Interviewer: How does an antibody grip a helix that mixes greasy side chains with charged ones, while also satisfying the backbone of a neighboring loop? That is the problem at this site on a HicB family antitoxin, from a type II toxin-antitoxin system of an unclassified Moraxella.

The target sequence is: MTNTMTINDHEAIITFDSEIGLFYGEFIGLNGSAGFYGDSTDDLYEQGALSLHRFLEVCSEQGINPYQS

The starting antibody Fv is: VH: EVQLQQFGAELVKPGASVKISCKASGYTITDGYIDWVKQSHGKSLEWIGDILPESGLIVYNQKFKGKATLTVDKSSSTAYMELRSLTSEDTAIYYCARSRAGYIDHWGQGTSVTVSS VL: DIVMTQSPSSLSVSAGEKVTMSCKSSQSLEFIYDGVYALAWYQQKPGQPPKLLISGASKRASGVPDRFTGSGSGTDFTLTISSVQAEDLAVYYCQNYLTLTPTFGAGTKLELK

Structure prediction before any mutation:
């Protein structure tokens, strides 16, 4: 069973990073890496939204499709 | 002609707080993040955090959590950073900057903060 | 945190010479699987704030002269100045922006003989 969150209509897989004591999220289906850390559900939503926003900005700037196919 | 206007100097006592302003002009402040960067005399750059003015969401460098507080006033196009419990280790130049797509594309002139008794 | 290591710490060259400087990251900066790297270079002249030179490892910012070239991939990046000018006297910093918490290298100081 995988812990997942939906952030701005995008799915992320959530795991616990025991080395730093935080939850780690990674968006799936993207044409690159968009990870984030958080210490609560609310924090994860906020940090995930920022990570996604920045990833889409980079893709737009580079003229790259943000999604894998 | 994106500009980020900062005042040049602050002299403060140990234990006090200081609030540094950064006035954006030449663009809409919600177009990008406002980043804050510390540069101690003769030393490298340290990223403090950034704030997305559209939402008010913030990312802090863990080193500066509890030391720095970032805010933005969209109506005056001004971002602020408050530094609390100042010590001599906080003596530095503090830049505000705009970032888009993860990297900084414009820098303010910096505010020199000197902490002395 | 991603550690950014720059070398050398300083360079002394004559005007007109070619200069290269290195920036290495503790992990790959591949942001987009098509080889887009989350690395920027900044120039800081004495008494001035930093100024953006290069983003995406190799994309020159507006107004930056053609003599500045960024290259590299993965963990190894290079800034090259093909013919150094007097106004290029500065400290050059690399920065990763792969994660939400970017980090800077310690800088390479360029001096003219």
């Amino acid at each position: 069973m995988t812990n997942t969150m939906t952030i701005n209509d995008h799915e992320a897989i959530i795991t616990f990073d025991s080395e730093i004591g935080l939850f780690y999220g990674e968006f799936i289906g993207l044409n690159g890496s968009a990870g984030f850390y958080g210490d609560s559900t609310d924090d994860l939503y906020e940090q995930g939204a920022l990570s996604l926003h920045r990833f889409l900005e980079v893709c737009s700037e580079q003229g790259i499709n943000p999604y894998q196919s | 002609e994106v500009q980020l206007q900062q005042f040049g100097a602050e002299l403060v006592k140990p234990g006090a707080s200081v609030k540094i302003s950064c006035k954006a002009s030449g663009y809409t402040i919600t177009d990008g993040y406002i980043d804050w960067v510390k540069q101690s005399h003769g030393k490298s750059l340290e990223w403090i955090g950034d704030i997305l003015p559209e939402s008010g969401l913030i990312v802090y460098n863990q080193k500066f959590k509890g030391k720095a507080t970032l805010t933005v006033d969209k109506s005056s196009s001004t971002a602020y950073m408050e530094l609390r419990s100042l010590t001599s280790e906080d003596t530095a130049i503090y830049y505000c900057a705009r970032s888009r797509a993860g990297y900084i594309d414009h820098w303010g002139q910096g505010t020199s903060v000197t902490v002395s008794s | 945190d991603i550690v950014m290591t720059q070398s050398p710490s300083s360079l002394s060259v004559s005007a007109g010479e070619k200069v290269t400087m290195s920036c290495k990251s503790s992990q790959s900066l591949e942001f987009i699987y098509d080889g887009v790297y989350a690395l920027a270079w900044y120039q800081q002249k004495p008494g001035q704030p930093p100024k953006l030179l290069i983003s995406g490892a190799s994309k020159r910012a507006s107004g930056v002269p053609d003599r500045f070239t960024g290259s590299g991939s993965g963990t190894d990046f290079t800034l090259t100045i093909s013919s150094v000018q007097a106004e290029d006297l500065a400290v050059y910093y690399c920065q990763n922006y792969l994660t939400l918490t970017p980090t800077f290298g310690a800088g390479t100081k360029l001096e003219l003989k």

Designer: The structures are modeled, so every effect on binding is a prediction, not a measurement. Numbering runs sequentially along each chain, and antibody residues are called heavy or light. At the start, the heavy chain lies along the helix from target E46 to E61. Light CDR-L1 pairs with the backbone of target N31 and S33, while the CDR-L3 backbone hydrogen-bonds to target R54. Each design is compared with the baseline, the best so far.

Interviewer: What happens to binding with light Y33H and D34Y?

Designer: It is predicted to stay put, so the baseline stands. Light Y33 pairs with the backbone of target N31 and rests against N31 and G32, whereas histidine only grazes N31. Light position 34 stays marginal. The contacts don't explain why the loss is tolerated.

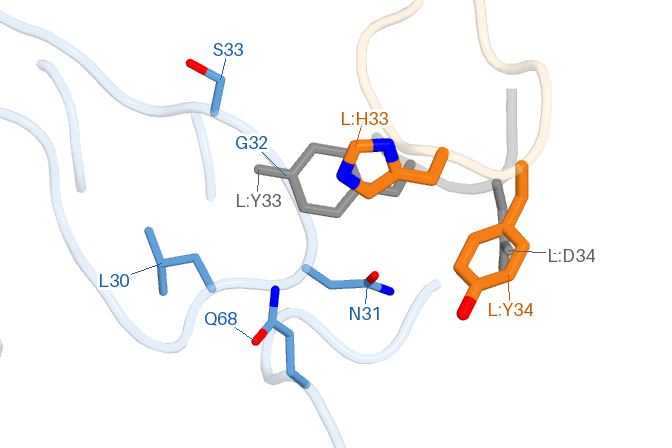
Light Y33H and D34Y near target N31, G32 and S33, with old side chains gray, new ones orange and target residues blue. In every panel, a dashed line is a polar contact in that particular model; the text goes by what most predictions agree on, which may be fewer bonds.

Interviewer: Would light L98M with T99P disrupt binding?

Designer: Yes, predicted binding suffers. The backbone hydrogen bonds from light 97, 98 and 99 to target R54 disappear, and light L100 moves from target L50 and S51 to F36 and Y37. Proline may reshape the loop, though neither replacement is isolated.

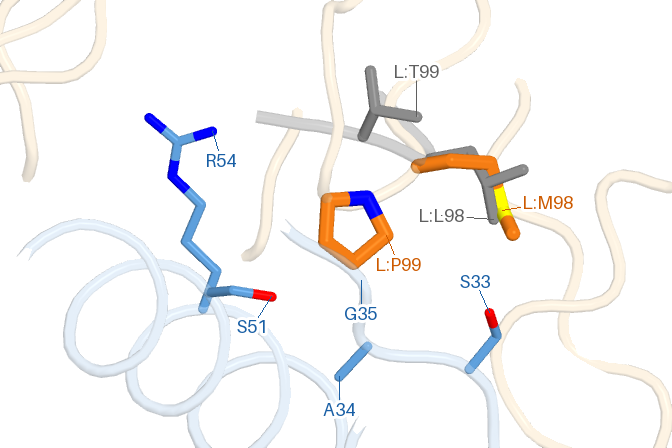
Light L98M and T99P near target S33, S51 and R54.

Interviewer: What is the net effect of heavy Y103H with light L98R?

Designer: No net effect is predicted, and neither is kept. Histidine preserves the hydrogen bond to target E61 but loses tyrosine's packing there. The arginine design trades a backbone bond to target R54 for a hydrogen bond to S33, so gains and losses may cancel.

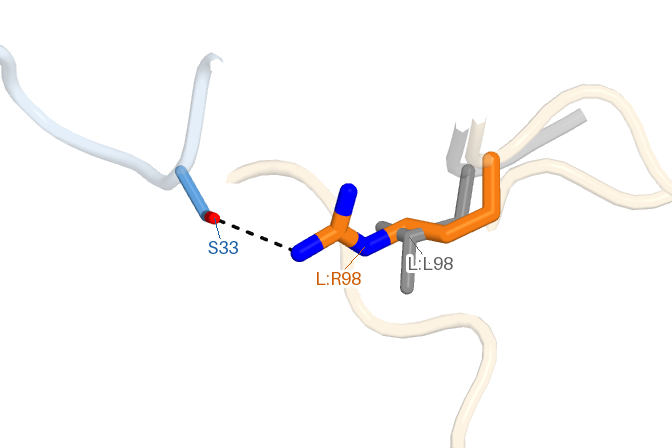
Light L98R beside target S33.

Interviewer: What happens when the binder carries light F31V?

Designer: Modeled binding improves, and this becomes the baseline. Valine gives up phenylalanine's contacts with target F55 and V58 but keeps the backbone pairing with S33. Light I32 shifts from target F55 to V58 and C59. Perhaps the smaller neighbor lets it settle better, outweighing the bonds light Y97 and L98 lose to target R54.

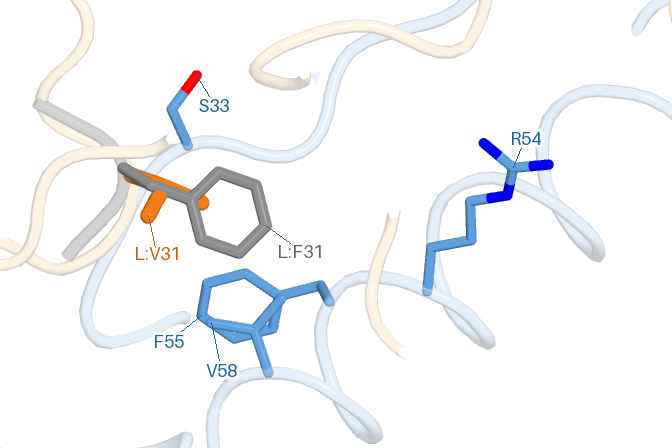
Light F31V near target S33, F55 and V58.

Interviewer: How does light I32S fare against the baseline?

Designer: It fares far worse in the prediction. Isoleucine nestles against target V58, C59 and I64, while serine only skims N31, G32 and I64. A small polar group probably leaves that hydrophobic patch poorly covered, despite new contacts from light D34 and V36.

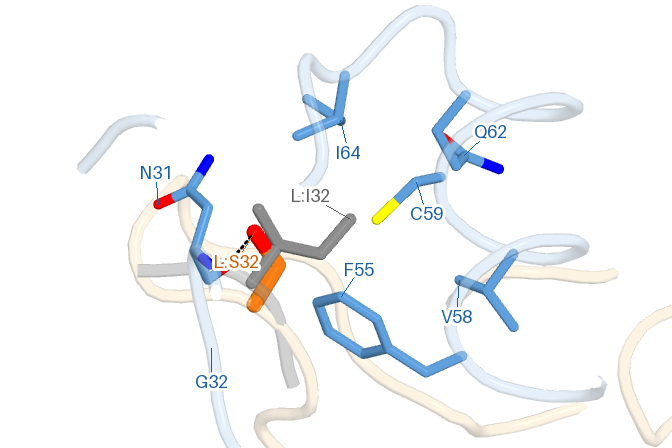
Light I32S near target V58, C59 and I64.

Interviewer: If light I32F were built, would it beat the baseline?

Designer: Probably not; it is expected to fall far short. Phenylalanine still reaches target V58, C59 and I64 and adds N31 and F55, but the binding pose moves. The ring may be too bulky to fit without displacing the antibody, so touching more residues need not help.

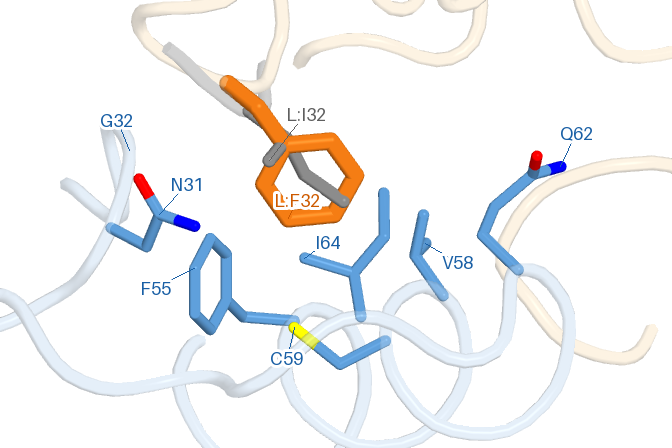
Light I32F near target N31, F55, V58, C59 and I64.

Interviewer: What happens to binding with heavy D50N and V59L?

Designer: It is predicted to go down. Heavy D50 forms a salt bridge with target R54 in this baseline, which neutral asparagine cannot replace. Heavy 59 only brushes target Q47 and L50 either way, and heavy I58 loses its backbone bond to Q47. Lost charge is a plausible cause, but the replacements come together.

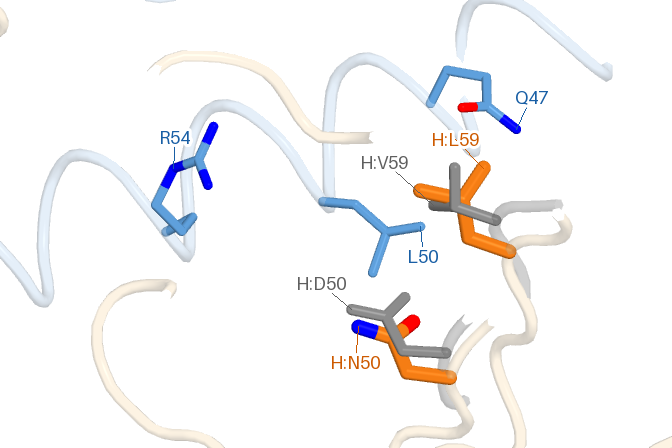
Heavy D50N and V59L near target Q47, L50 and R54.

Interviewer: Would light I32G disrupt binding?

Designer: Yes, computed binding weakens. Glycine has no side chain to cover target V58, C59 and I64, and light V31 and Y33 lose their backbone pairing with target S33 and N31. Added flexibility may loosen the whole loop.

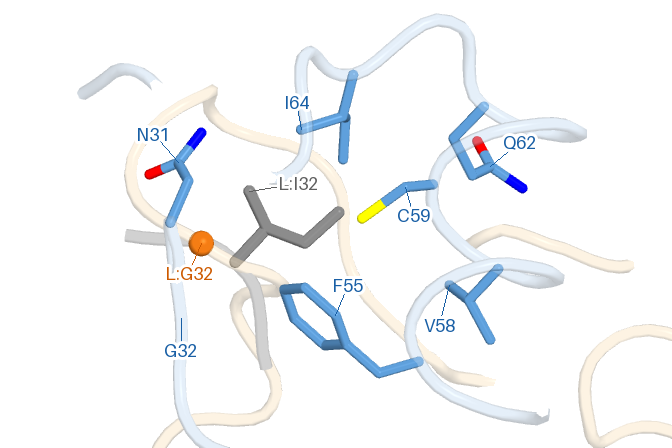
Light I32G near target N31, G32, V58 and I64.

Interviewer: What is the net effect of heavy Y33R?

Designer: A net loss in predicted binding. Tyrosine lies against target L50, H53 and R54 and hydrogen-bonds to H53, while arginine merely grazes L50. A flat ring probably suits this helix face better than a flexible positive side chain near target R54.

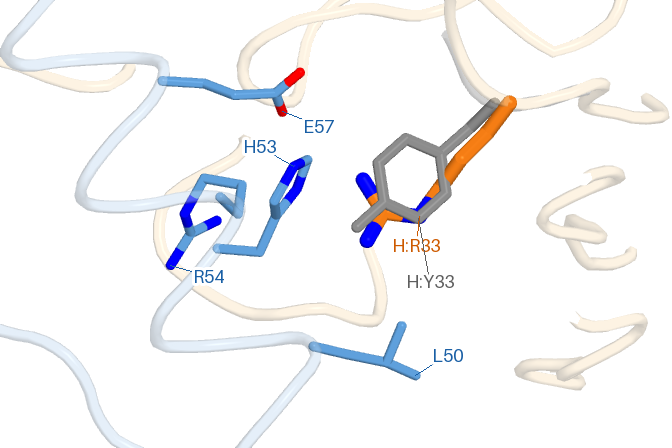
Heavy Y33R near target L50, H53 and R54.

Interviewer: What happens when the binder carries light V31E and Y33S?

Designer: Predicted binding deteriorates sharply. In the baseline these positions pair with the backbone of target S33 and N31. The new design has no reliable modeled placement, so its contacts are unknown. Charge near a hydrophobic patch and loss of the ring could both contribute.

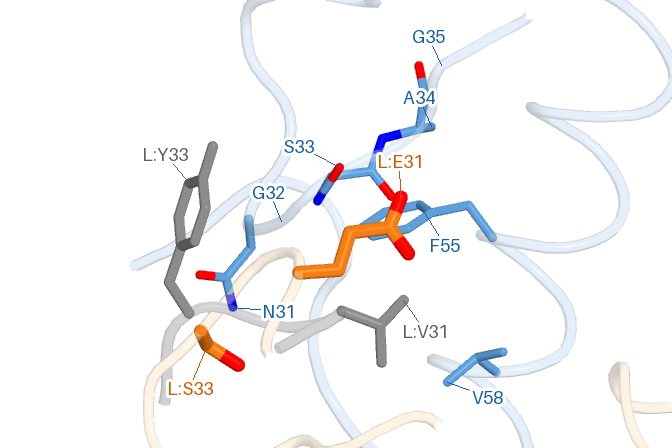
Light V31E and Y33S, overlaid on the baseline pose, near target N31, S33 and V58.

Interviewer: How does heavy L57Y with R100K fare?

Designer: It fares better in the prediction, and both replacements enter the baseline. Tyrosine keeps leucine's contacts with target E46 and L50 and adds A49, while heavy I58 gains a backbone bond to E46. Heavy 100 stays at the fringe of target E57. Broader coverage of the helix may help, though the credit belongs to the pair.

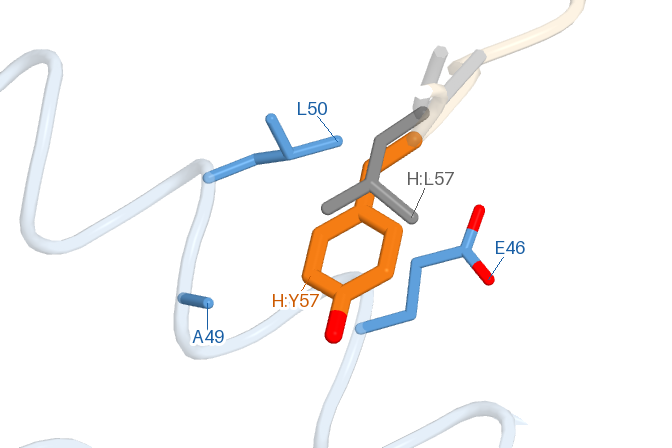
Heavy L57Y near target E46, A49 and L50.

Interviewer: If heavy Y57F with light L100F were built, would it beat that baseline?

Designer: Probably not; the prediction puts it far behind. Heavy F57 keeps the same neighbors as tyrosine. Light 100, however, leaves target Q47, L50, S51 and R54 for G35, F36 and Y37. That suggests a ring fits poorly where leucine meets the helix, although the lost heavy-chain hydroxyl could matter too.

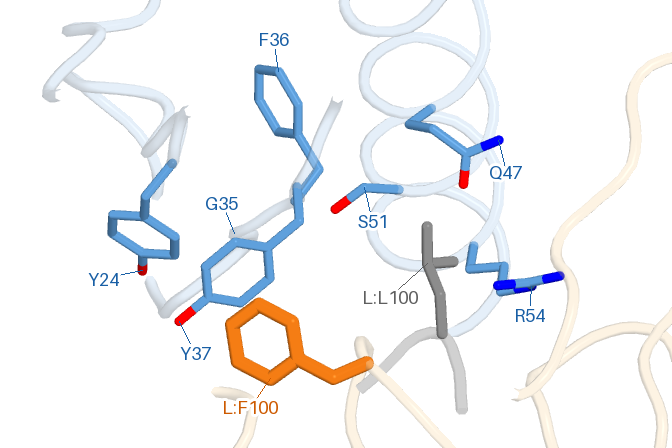
Light L100F near target F36, Y37, S51 and R54.

Interviewer: What happens to binding with heavy Y33N and L52V?

Designer: It is predicted to drop steeply. Asparagine loses tyrosine's hold on target L50, H53 and R54, and valine reaches L50 but no longer H53. Shortening both side chains probably uncovers the histidine, and new hydrogen bonds from heavy Y57 to target D43 and Q47 don't appear to compensate.

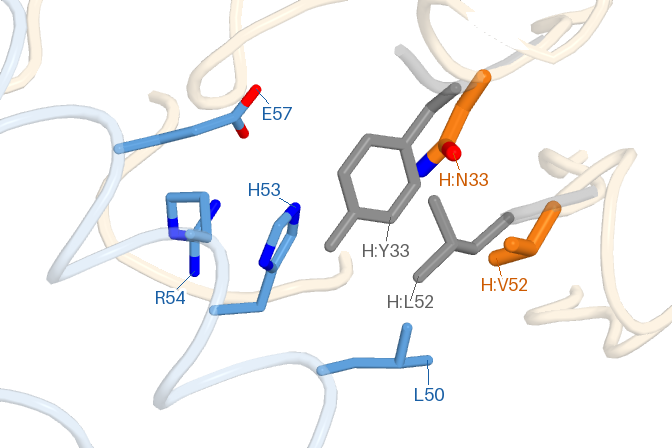
Heavy Y33N and L52V near target L50, H53 and R54.

Interviewer: Would heavy D50Q with K100R disrupt binding?

Designer: Yes, modeled binding declines. Heavy D50 has no lasting target contact in this baseline, nor does glutamine, and either residue at heavy 100 only skims target E57. The direct contacts don't explain this result.

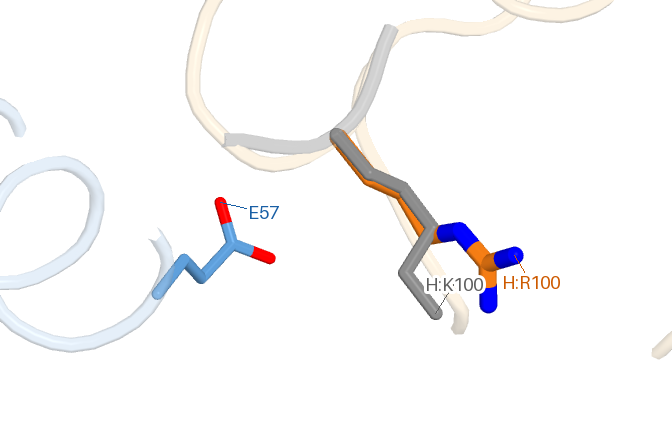
Heavy K100R beside target E57.

Interviewer: What is the net effect of light Y33I with L100H?

Designer: A large net loss in predicted binding. Light Y33 normally lies against target N31 and G32, and light L100 against Q47, L50, S51 and R54. No trustworthy pose emerges once both change, so I can only infer that disturbing the loop and helix contacts together is too costly.

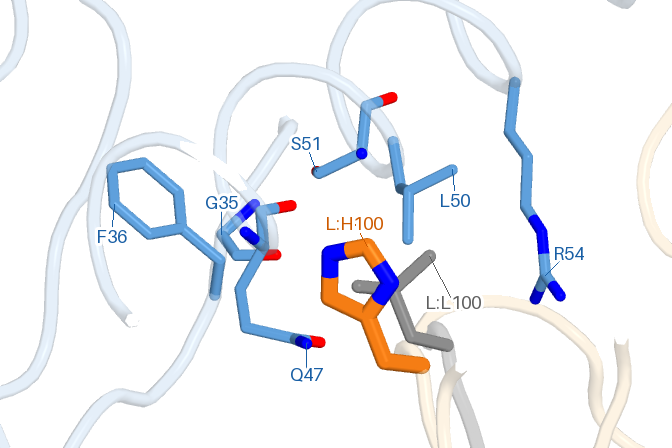
Light L100H near target Q47, L50, S51 and R54.

Interviewer: What happens when the binder carries light V31P?

Designer: Binding is expected to deteriorate badly. Valine pairs with the backbone of target S33, whereas proline lacks an amide hydrogen and restricts backbone shape. That could prevent the pairing, but the modeled complex is too uncertain to show it.

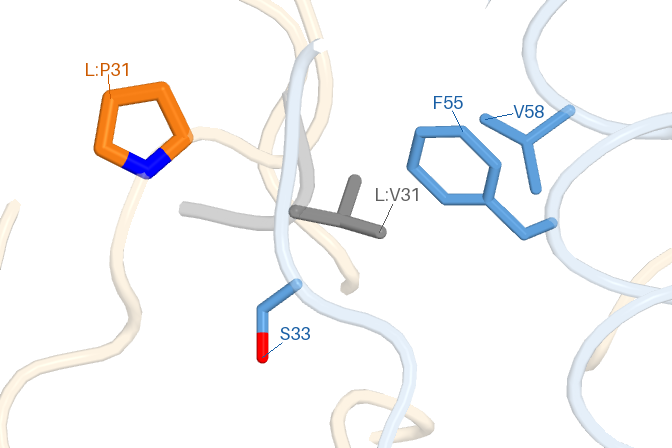
Light V31P, overlaid on the baseline pose, near target S33, F55 and V58.

Interviewer: How does light E30L with V31I fare?

Designer: It is predicted to fare better, and both are carried forward. Isoleucine keeps the backbone pairing with target S33 and reaches V58. Light L30 brushes S33, where glutamate has no steady contact, and light D34 gains a hydrogen bond to target N31. Isoleucine may add hydrophobic reach without phenylalanine's bulk, though removing the charge at light 30 could also help.

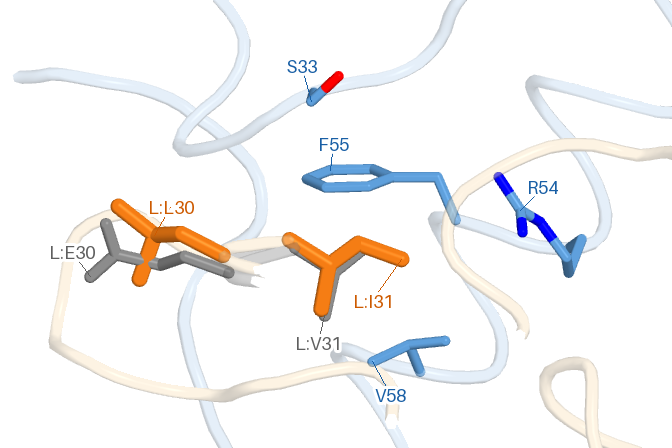
Light E30L and V31I near target S33, F55 and V58.

Interviewer: If heavy G102D with light L98T were built, would it beat the baseline?

Designer: Probably not; its computed binding is far worse. Aspartate gains a salt bridge to target R54 and contact with V58, but light 98 loses its backbone bond to R54. Heavy A101 also lets go of target E57, and light L100 of target L50. The new charge pair may come at the expense of the surrounding fit.

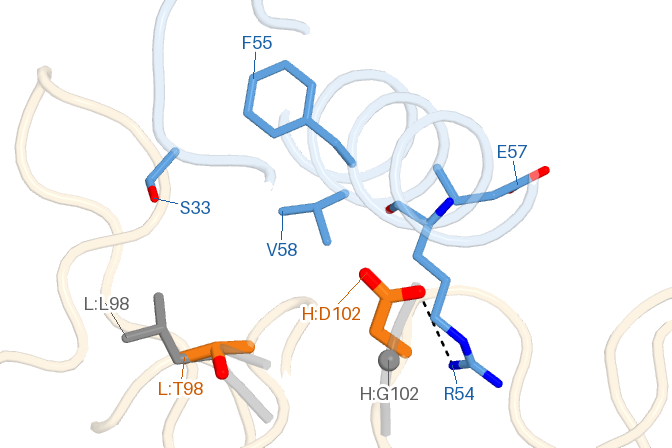
Heavy G102D and light L98T near target R54, E57 and V58.

Interviewer: Which design comes out best overall?

Designer: The one carrying heavy L57Y and R100K with light E30L and F31I, the latter reached by way of valine. It is predicted to bind far better than the start, with a confidently modeled interface.

Its sequence is: VH: EVQLQQFGAELVKPGASVKISCKASGYTITDGYIDWVKQSHGKSLEWIGDILPESGYIVYNQKFKGKATLTVDKSSSTAYMELRSLTSEDTAIYYCARSKAGYIDHWGQGTSVTVSS VL: DIVMTQSPSSLSVSAGEKVTMSCKSSQSLLIIYDGVYALAWYQQKPGQPPKLLISGASKRASGVPDRFTGSGSGTDFTLTISSVQAEDLAVYYCQNYLTLTPTFGAGTKLELK

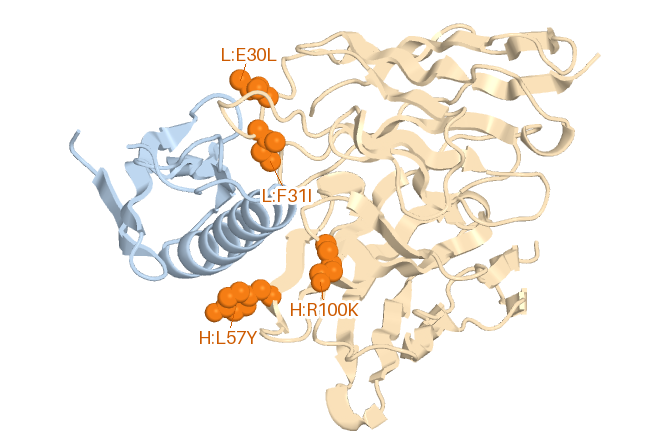
The whole final complex, with the target pale blue, the binder pale orange and side chains that differ from the start as orange spheres.

Interviewer: So what does this target want from a binder?

Designer: Beside the target loop, the predictions favor backbone pairing from light 31 and 33 to target S33 and N31. They prefer a branched hydrophobic side chain at light 31, and isoleucine at light 32 against target V58, C59 and I64.

Along the helix, they favor heavy Y33 and L52 over target L50 and H53, tyrosine at heavy 57 across target E46, A49 and L50, and leucine at light 100. Polar groups meet the charges: the light CDR-L3 backbone at target R54, the heavy A101 backbone at target E57, and a hydrogen-bonding side chain at heavy 103 for target E61.

The predictions argue against proline at light 31, against serine, glycine or phenylalanine at light 32, and against arginine at heavy 33. Paired replacements also suggest, less directly, keeping heavy D50 and G102 and avoiding proline at light 99 or rings at light 100. A new contact seems worthwhile only when the surrounding fit survives it.